# Nanobody recognition of a helix and strand surface on a dehydratase

A surface built from helices and strands poses a mixed chemical problem: a binder must cover its nonpolar side chains while finding partners for the charged groups and backbone amides around them. The surface here belonged to 4a-hydroxytetrahydrobiopterin dehydratase from Chromatiaceae, and the binder was a nanobody. All structures and effects on binding were computed from a model's assessment of the interface, and none was measured.

Target sequence: MERKLVFADYELLREFLQRAGDLSEETGIYPNLSFGRTYVNLTLFADEQSGELTAESERFALRIDNLVEPPEEPMP

Starting nanobody: QVKLQESGGGLVQPGESLTLSCAVSVRHFWLWGLGWYRQAPGKQREMVASILPSGDTNYLDSVKGRFTVSRDNTKNTVKLQMNSLKPEDTAIYYCNARDLLYLGGPDYWGQGTQVTVSS

A model of the two together, with the target as the first chain:
């Protein structure tokens, strides 16, 4: 699963990445990360055994979405 | 404060293997660019291998296929597996870390670990 995030400026992007880092350290989930001055690309990999994201990874993705945007309907 | 501690150096025969390890004491290690550099007597320090948060790696041409860099984000470590060692690989090997969030920020370096391949 991939998340592409866009930020108004680098300071907002940096703050997001620091908070995402705190979340990774809390959860033990470390996405692959590519970023520039206004974008971030996070990649989460499915569990090899089930072929699906774990519940922890799905919760991680939801918490990531909450870090960057105002509240909106949860993704299914 | 940022601390880098290398281990795993030593004296080996040509064709043997060594694994270097570096413990990197930083917050949000996951966001850091990591690498291994080496410096032989009378030569300039050169990049040997690097690994980015994306998982992308880069290698000095003379070590491709023999050396492998890896990182463990849960243990805050970066490793260099060195196979098929040659006398020309003899050098002090340095761990390097850079916080990629801060453009123009400093590199951080370990103390170095000696690798000697007898001739």
């Amino acid at each position: 699963m991939e998340r592409k995030l866009v930020f108004a400026d680098y300071e907002l992007l940096r703050e997001f990445l620091q908070r995402a880092g705190d979340l990774s350290e809390e959860t033990g989930i470390y996405p692959n990360l590519s970023f520039g001055r206004t974008y971030v690309n996070l990649t989460l990999f499915a569990d090899e055994q089930s072929g699906e994201l774990t519940a922890e990874s799905e919760r991680f993705a939801l918490r990531i979405d909450n870090l960057v945007e105002p509240p909106e309907e949860p993704m299914p | 404060q940022v601390k880098l501690q290398e281990s795993g150096g030593g004296l080996v025969q040509p064709g043997e293997s060594l694994t270097l390890s570096c413990a990197v004491s930083v917050r949000h290690f996951w966001l850091w660019g990591l690498g291994w550099y080496r410096q032989a007597p009378g030569k300039q320090r050169e990049m040997v291998a690097s690994i980015l948060p994306s998982g992308d790696t880069n290698y000095l041409d003379s070590v491709k296929g023999r050396f492998t860099v890896s990182r463990d984000n849960t243990k805050n470590t970066v490793k260099l597996q060195m196979n098929s060692l040659k006398p020309e690989d003899t050098a002090i090997y340095y761990c390097n870390a850079r916080d990629l969030l801060y453009l123009g920020g400093p590199d951080y370096w370990g103390q170095g670990t000696q690798v000697t391949v007898s001739s």

Residues are numbered sequentially along each chain, not by an antibody convention. In the starting model, the nanobody's CDR1 loop lay across the target helix bearing Gln18 and Asp22, with its Trp30 against target Ala20, Gly21, Tyr30, Pro31, Leu33 and Leu42. CDR2 met the target strand at Asn32 and Leu33, and CDR3 reached target Tyr10, Arg14 and Phe35. Each round mutated the best design so far, called the template, and was judged against it.

Round 1. Valine was put in place of Leu100 and methionine in place of Leu103, both in CDR3. Leu100 had rested on target Phe35, while Leu103 had grazed target Arg37. In predicted binding, the variant was impaired. It could not be placed on the target with confidence. The shorter valine may have fitted Phe35 poorly, but the two mutations were not separated.

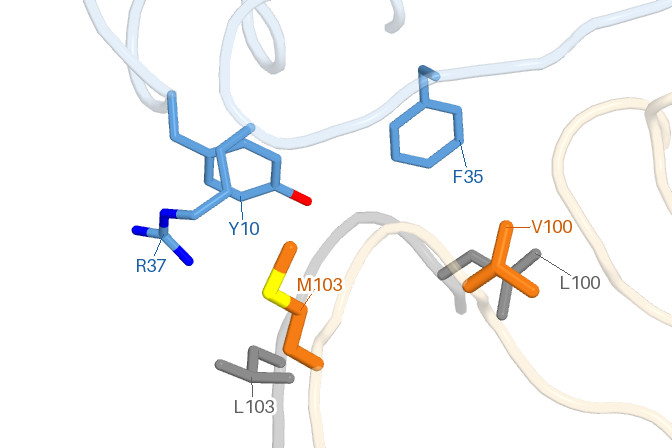
Valine for Leu100 and methionine for Leu103 near target Tyr10, Phe35 and Arg37, with old side chains gray, new ones orange and target residues blue. In every panel, a dashed line is a polar contact in that particular model; the description keeps to bonds found in a majority of the models.

Round 2. Glycine was put in place of Ser54 in CDR2, whose backbone had hydrogen-bonded to target Asn32 and to the backbone of target Leu33. Here the mutation lowered predicted binding sharply, and no reliable complex emerged. Glycine can make the same backbone bonds, so its extra flexibility may have unsettled the loop that presented them.

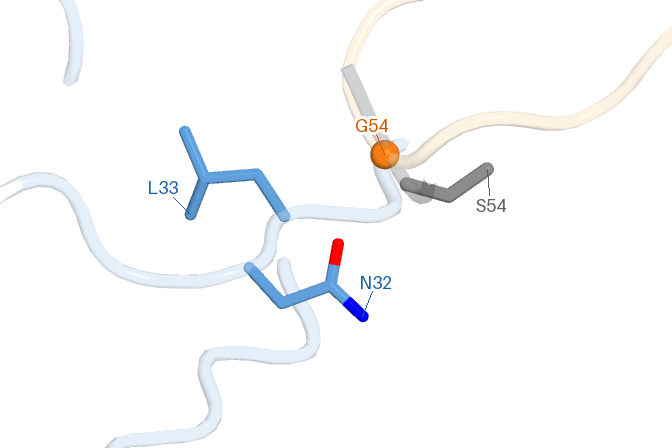
Glycine for Ser54, with target Asn32 and Leu33.

Round 3. Aspartate was put in place of Tyr102 in CDR3, which had lain against target Arg14 and hydrogen-bonded to target Gln18. The model indicated a stronger interface, and the variant became the template. Asp102 merely brushed target Tyr10, so direct contacts did not explain the gain. A negative charge near Arg14 may have been favorable, although no salt bridge appeared.

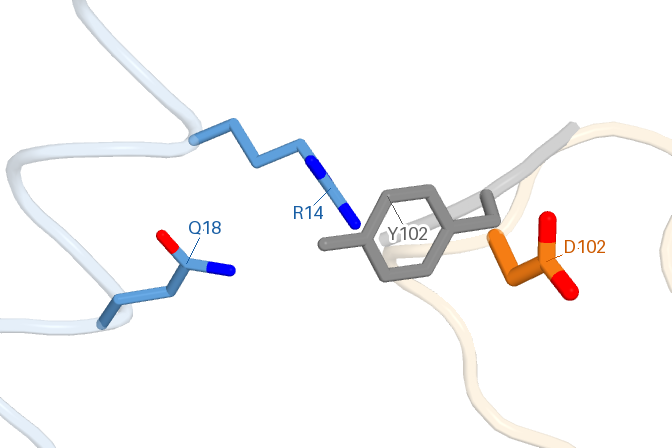
Aspartate for Tyr102, with target Arg14 and Gln18.

Round 4. Lysine was put in place of His28 in CDR1. The histidine had touched target Gln18 and Gly21 and hydrogen-bonded to Asp22 and to the backbones of Gln18 and Asp22, while its own backbone bonded to Glu25. Predicted affinity improved, and the mutation was carried forward. Lys28 formed a salt bridge with Asp22, bonded to both side chain and backbone of Gln18, and kept the link to Glu25. A flexible cation probably suited this acidic stretch of helix better than a mostly neutral ring. Elsewhere, binder Ser54 gained contact with target Ser34, and binder Leu31 loosened from target Leu33.

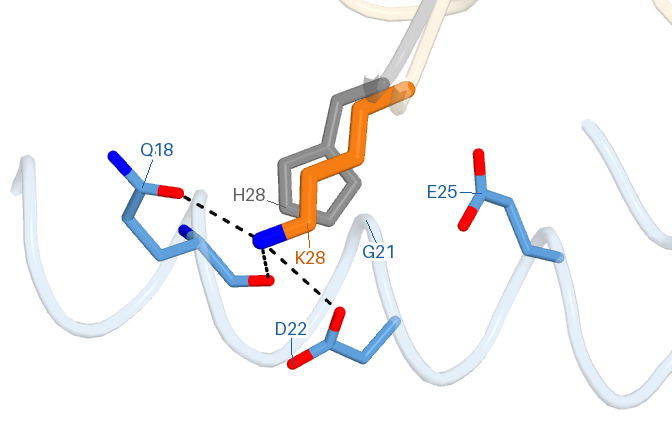
Lysine for His28, with target Gln18, Gly21, Asp22 and Glu25.

Round 5. Phenylalanine was put in place of the binder's Leu100, the neighbor of target Phe35. The change was predicted to hurt binding badly, and the nanobody's position became uncertain. Aromatic rings often pair well, but this space may have been too tight for another one.

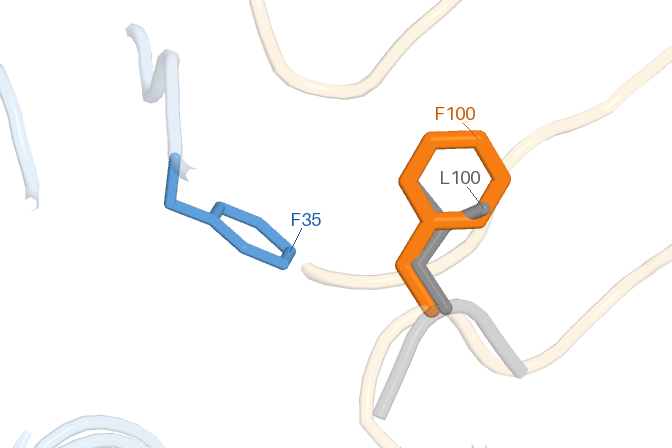
Phenylalanine for Leu100, with target Phe35.

Round 6. Glutamine was put in place of Pro53 and lysine in place of Ser54. These CDR2 residues had both hydrogen-bonded to target Leu33, backbone to backbone. The proline had also leaned on Leu33, and the serine had engaged target Asn32 and Ser34. Modelled binding was severely impaired, with no dependable arrangement of the complex. Lost rigidity or added bulk could each have disturbed the backbone pairing.

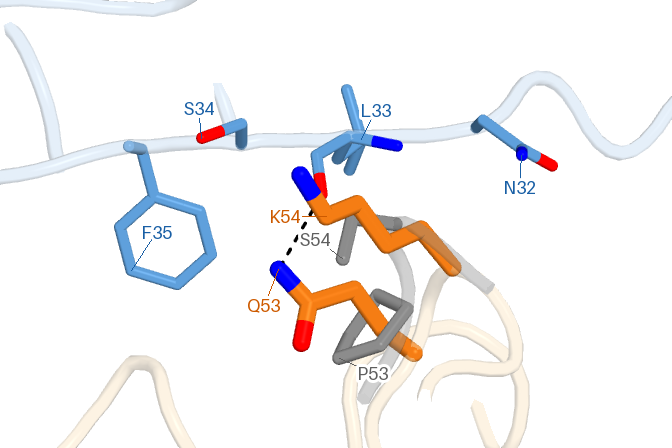
Glutamine for Pro53 and lysine for Ser54, with target Asn32, Leu33, Ser34 and Phe35.

Round 7. Aspartate was put in place of Gly104, a CDR3 residue with no lasting contact with the target. Here predicted binding held about steady, and the template was retained. Asp104 also stayed clear of the target, which probably left its charge little to act upon.

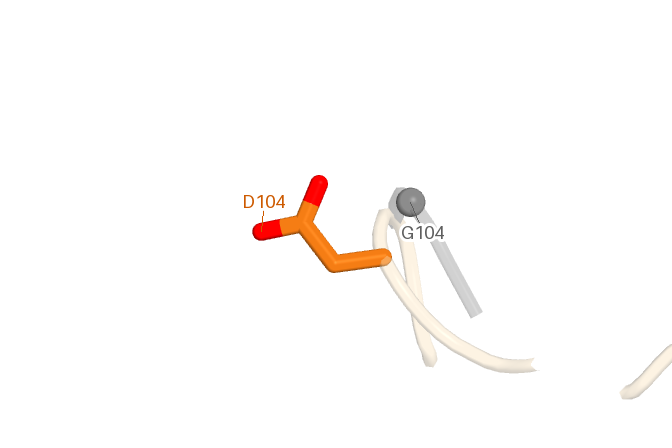
Aspartate for Gly104, with no target residue near enough to draw.

Round 8. Asparagine was put in place of the binder's Pro53, which had lain against target Leu33 and bonded to its backbone. According to the model, the interface weakened greatly. Asn53 preserved both interactions, but in CDR3, Leu101 lost target Arg14 and Leu103 lost target Arg37. The proline ring may have fixed a loop shape that helped seat the whole nanobody.

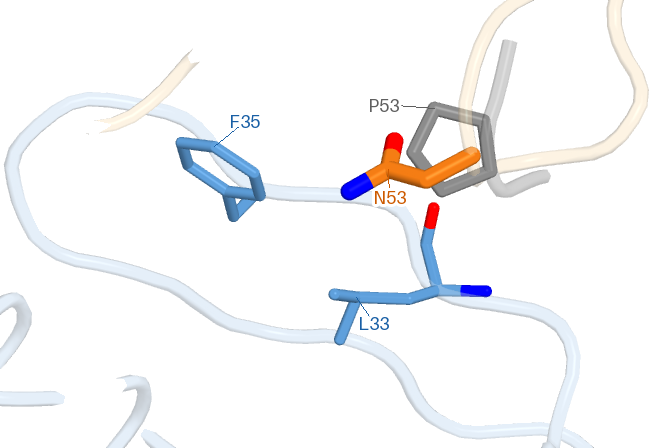
Asparagine for Pro53, with target Leu33 and Phe35.

Round 9. Tyrosine was put in place of the binder's Ser54, which had bonded to target Asn32 and Leu33 and touched Ser34. Predicted affinity was heavily compromised, and no convincing complex was found. A large ring probably could not be housed where the two backbones approached so closely.

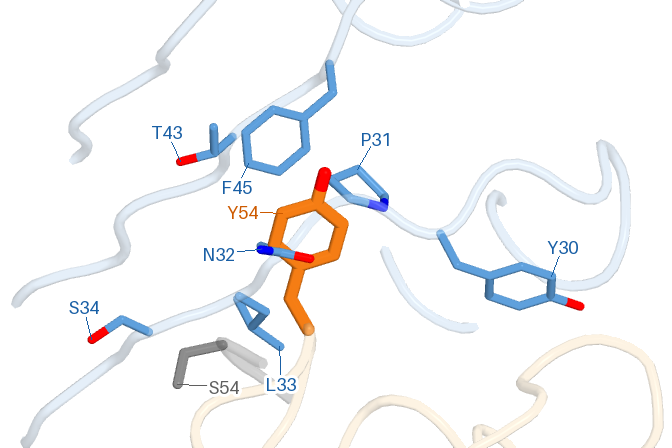
Tyrosine for Ser54, laid onto the template's pose, with target residues including Asn32, Leu33, Ser34, Thr43 and Phe45.

Round 10. Tyrosine was put in place of Trp32 in CDR1 and glutamine in place of Gly55 in CDR2. Neither original residue had touched the target consistently. The pair was predicted to help binding and entered the template. Tyr32 remained out of contact, Gln55 skimmed target Asn32, and binder Ser54 lost its contact with target Ser34. These small shifts did not account for the gain, and neither mutation could be credited alone.

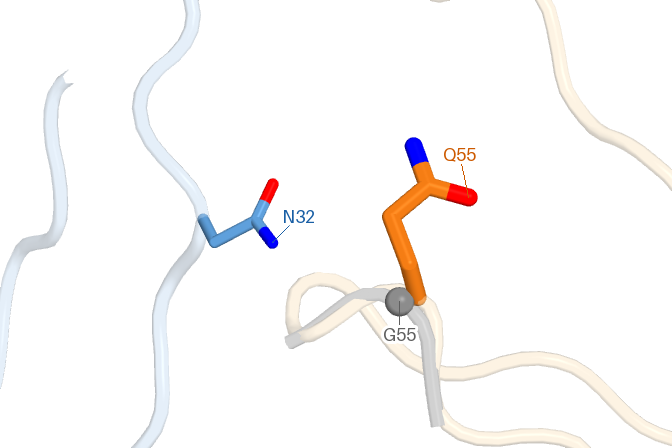
Glutamine for Gly55, with target Asn32.

Round 11. Isoleucine was put in place of the binder's Leu100, which had sat against target Phe35. In computed binding, the variant was impaired. Ile100 still met Phe35, and binder Arg27 even gained a salt bridge with target Glu25. Since the two isomers differ in where they branch, the position seemed to depend on shape as well as hydrophobicity.

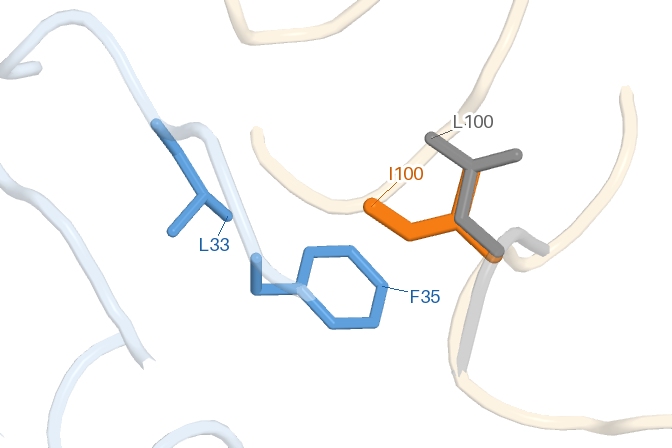
Isoleucine for Leu100, with target Leu33 and Phe35.

Round 12. Glutamate was put in place of Lys28 and tyrosine in place of Leu31, both in CDR1. The lysine had paired with target Asp22 and bonded to Gln18 and Glu25, while the leucine had lightly touched target Leu17, Gly21 and Leu33. Here predicted binding fell steeply, and the model settled on no trustworthy complex. Repulsion between Glu28 and the acidic helix was a plausible cause, though crowding by Tyr31 could also have contributed.

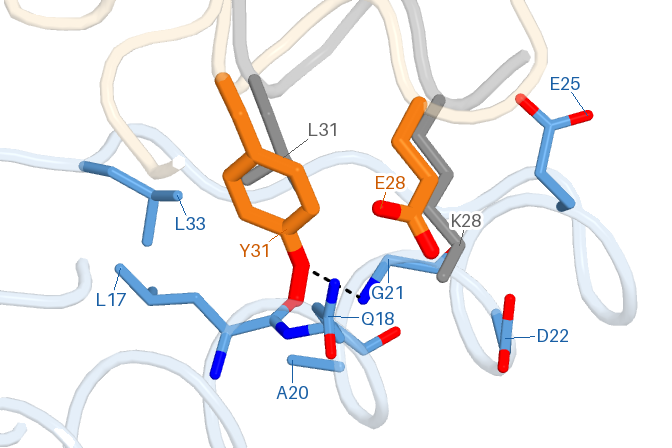
Glutamate for Lys28 and tyrosine for Leu31, with target residues including Leu17, Gln18, Asp22, Glu25 and Leu33.

Round 13. Histidine was put in place of the binder's Leu31 and serine in place of its Leu100. The former had grazed target Leu17, Gly21 and Leu33, and the latter had rested on Phe35. The model reported a much weaker interface. His31 touched Leu17 and bonded to its backbone, and Ser100 still reached Phe35, but binder Trp30 lost target Ser24 and binder Leu101 lost target Gln18. Polar groups probably covered this nonpolar patch poorly, although the cost could not be divided between them.

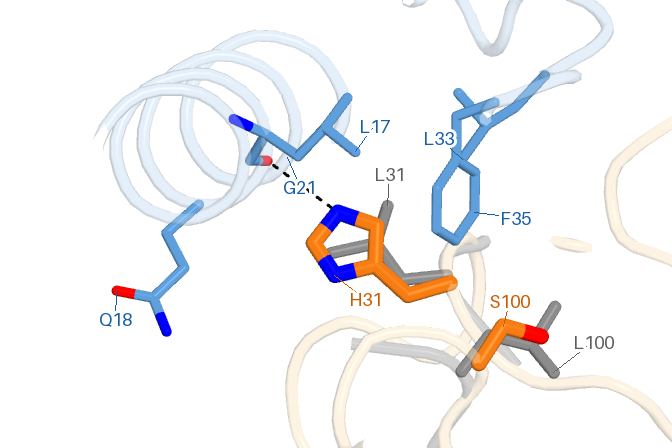
Histidine for Leu31 and serine for Leu100, with target Leu17, Gln18, Gly21, Leu33 and Phe35.

Round 14. Valine was put in place of the binder's Leu31, which had made only glancing contact with target Leu17, Gly21 and Leu33. Predicted affinity was compromised. Val31 settled against Leu33, and binder Trp30 gained target Leu17 while losing Ser24. Binder Lys28 now touched target Gln18 without hydrogen-bonding to it. Leucine may therefore have served as a spacer that kept its CDR1 neighbors aligned.

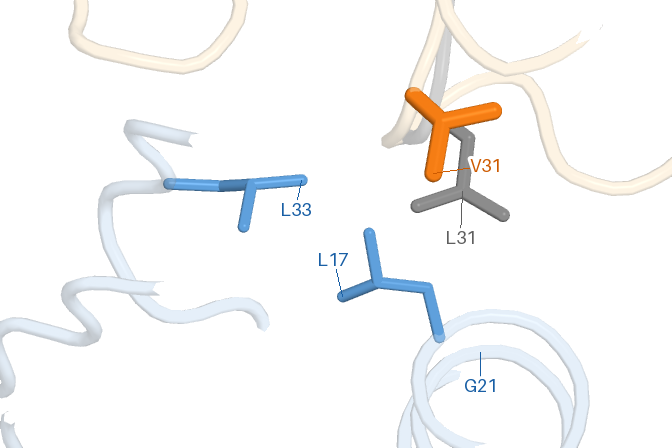
Valine for Leu31, with target Leu17, Gly21 and Leu33.

Round 15. Tyrosine was again put in place of Ser54, now in the template carrying Gln55 beside it. The serine backbone had still bonded to target Asn32 and Leu33. The change was expected to hurt binding severely, and the complex was again poorly defined. The altered neighborhood apparently offered the ring no more room.

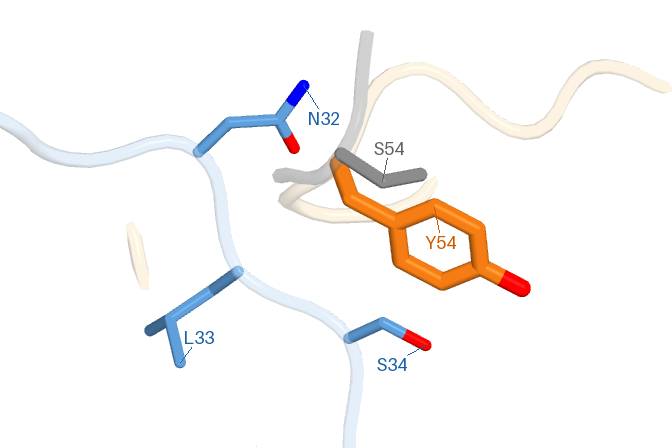
Tyrosine for Ser54, with target Asn32, Leu33 and Ser34.

Round 16. Glycine was put in place of Leu101 in CDR3. The leucine had nestled among target Arg14, Leu17, Gln18 and Phe35, with its backbone bonded to Tyr10. Predicted binding was greatly impaired. Gly101 made only a backbone hydrogen bond to Gln18, while binder Ser54 regained target Ser34. Removing the side chain probably uncovered nonpolar surface between helix and strand and loosened the loop.

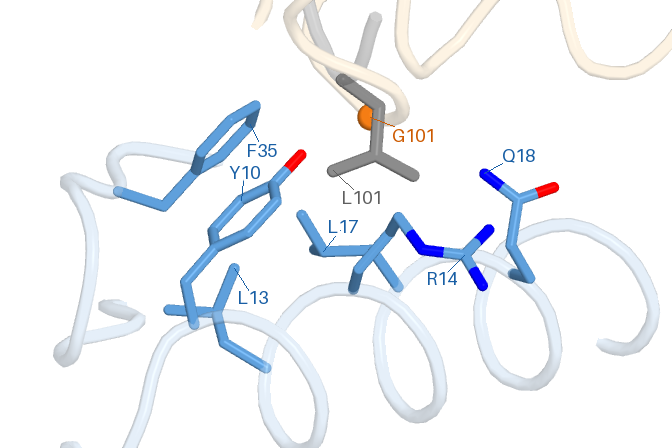
Glycine for Leu101, with target Tyr10, Leu13, Arg14, Leu17, Gln18 and Phe35.

Round 17. Leucine was put in place of the binder's Ser54, the backbone partner of target Asn32 and Leu33. Here computed binding dropped markedly, and the nanobody could not be positioned reliably. Taken with glycine and tyrosine, this suggested a need for a side chain that was small yet restrained the backbone, and perhaps for the hydroxyl itself.

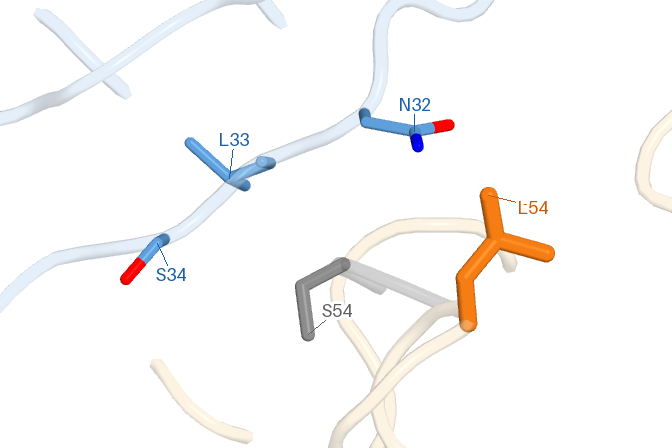
Leucine for Ser54, laid onto the template's pose, with target Asn32, Leu33 and Ser34.

Round 18. Leucine was put in place of the binder's Pro53, which had contacted target Leu33 and bonded to its backbone. The model pointed to a far weaker interface and gave no credible placement. Since a nonpolar replacement fared badly, as polar asparagine had, proline's compact, rigid ring seemed to be what mattered.

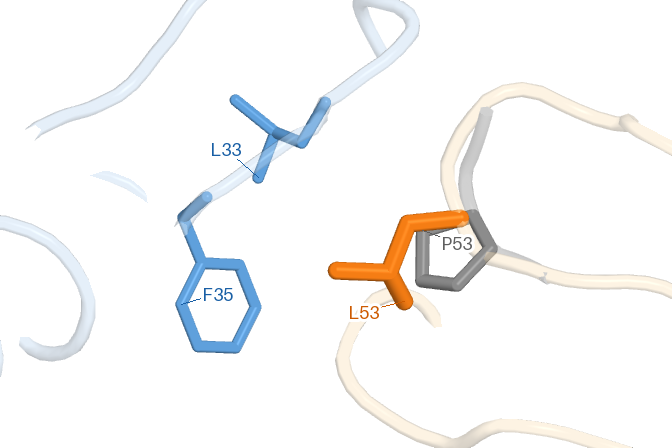
Leucine for Pro53, with target Leu33 and Phe35.

Round 19. Glutamate was put in place of Arg27 in CDR1. The arginine had formed a salt bridge with target Asp22 in the starting design, but by now only brushed Asp22 and Glu25. Predicted affinity was essentially unaltered, and the template stood. Glu27 made no persistent contact, so it could probably keep its charge away from the acidic helix.

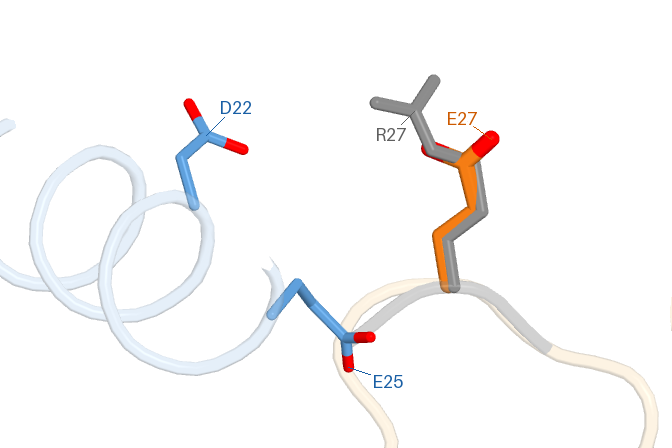
Glutamate for Arg27, with target Asp22 and Glu25.

The best design was the template from round 10, carrying lysine in place of His28, tyrosine in place of Trp32, glutamine in place of Gly55 and aspartate in place of Tyr102. It was predicted to bind far better than the starting nanobody, and its interface was modelled with confidence.

Final nanobody: QVKLQESGGGLVQPGESLTLSCAVSVRKFWLYGLGWYRQAPGKQREMVASILPSQDTNYLDSVKGRFTVSRDNTKNTVKLQMNSLKPEDTAIYYCNARDLLDLGGPDYWGQGTQVTVSS

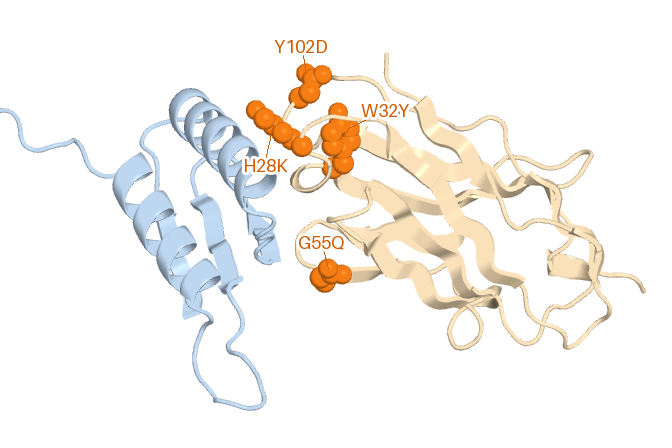
The final complex, with the target pale blue, the nanobody pale orange and the side chains that differ from the start as orange spheres.

The predictions favored a binder that met each part of this target differently. On the helix, they favored lysine at binder position 28, paired with target Asp22 and bonded to Gln18. Along the strand at target Asn32 and Leu33, they favored rigid Pro53 and small Ser54, which presented their backbones for hydrogen bonding. Over the nonpolar patch around target Leu17, Leu33 and Phe35, they favored leucine at binder positions 31, 100 and 101. Binder Trp30 spanned helix and strand, and framework Asn73 rested on target Tyr30, but neither was tested by mutation. At the margins, aspartate was preferred to tyrosine at binder position 102, and Tyr32 and Gln55 were favored as a pair, while positions 27 and 104 tolerated an acid without benefit.

The predictions argued against replacing Pro53, putting glycine or bulk at 54, stripping the side chain from 101, and exchanging Leu31 or Leu100 even for similar hydrophobic residues. An acid at 28 and polar residues at 31 and 100 also looked unfavorable, though these were seen only in double mutants.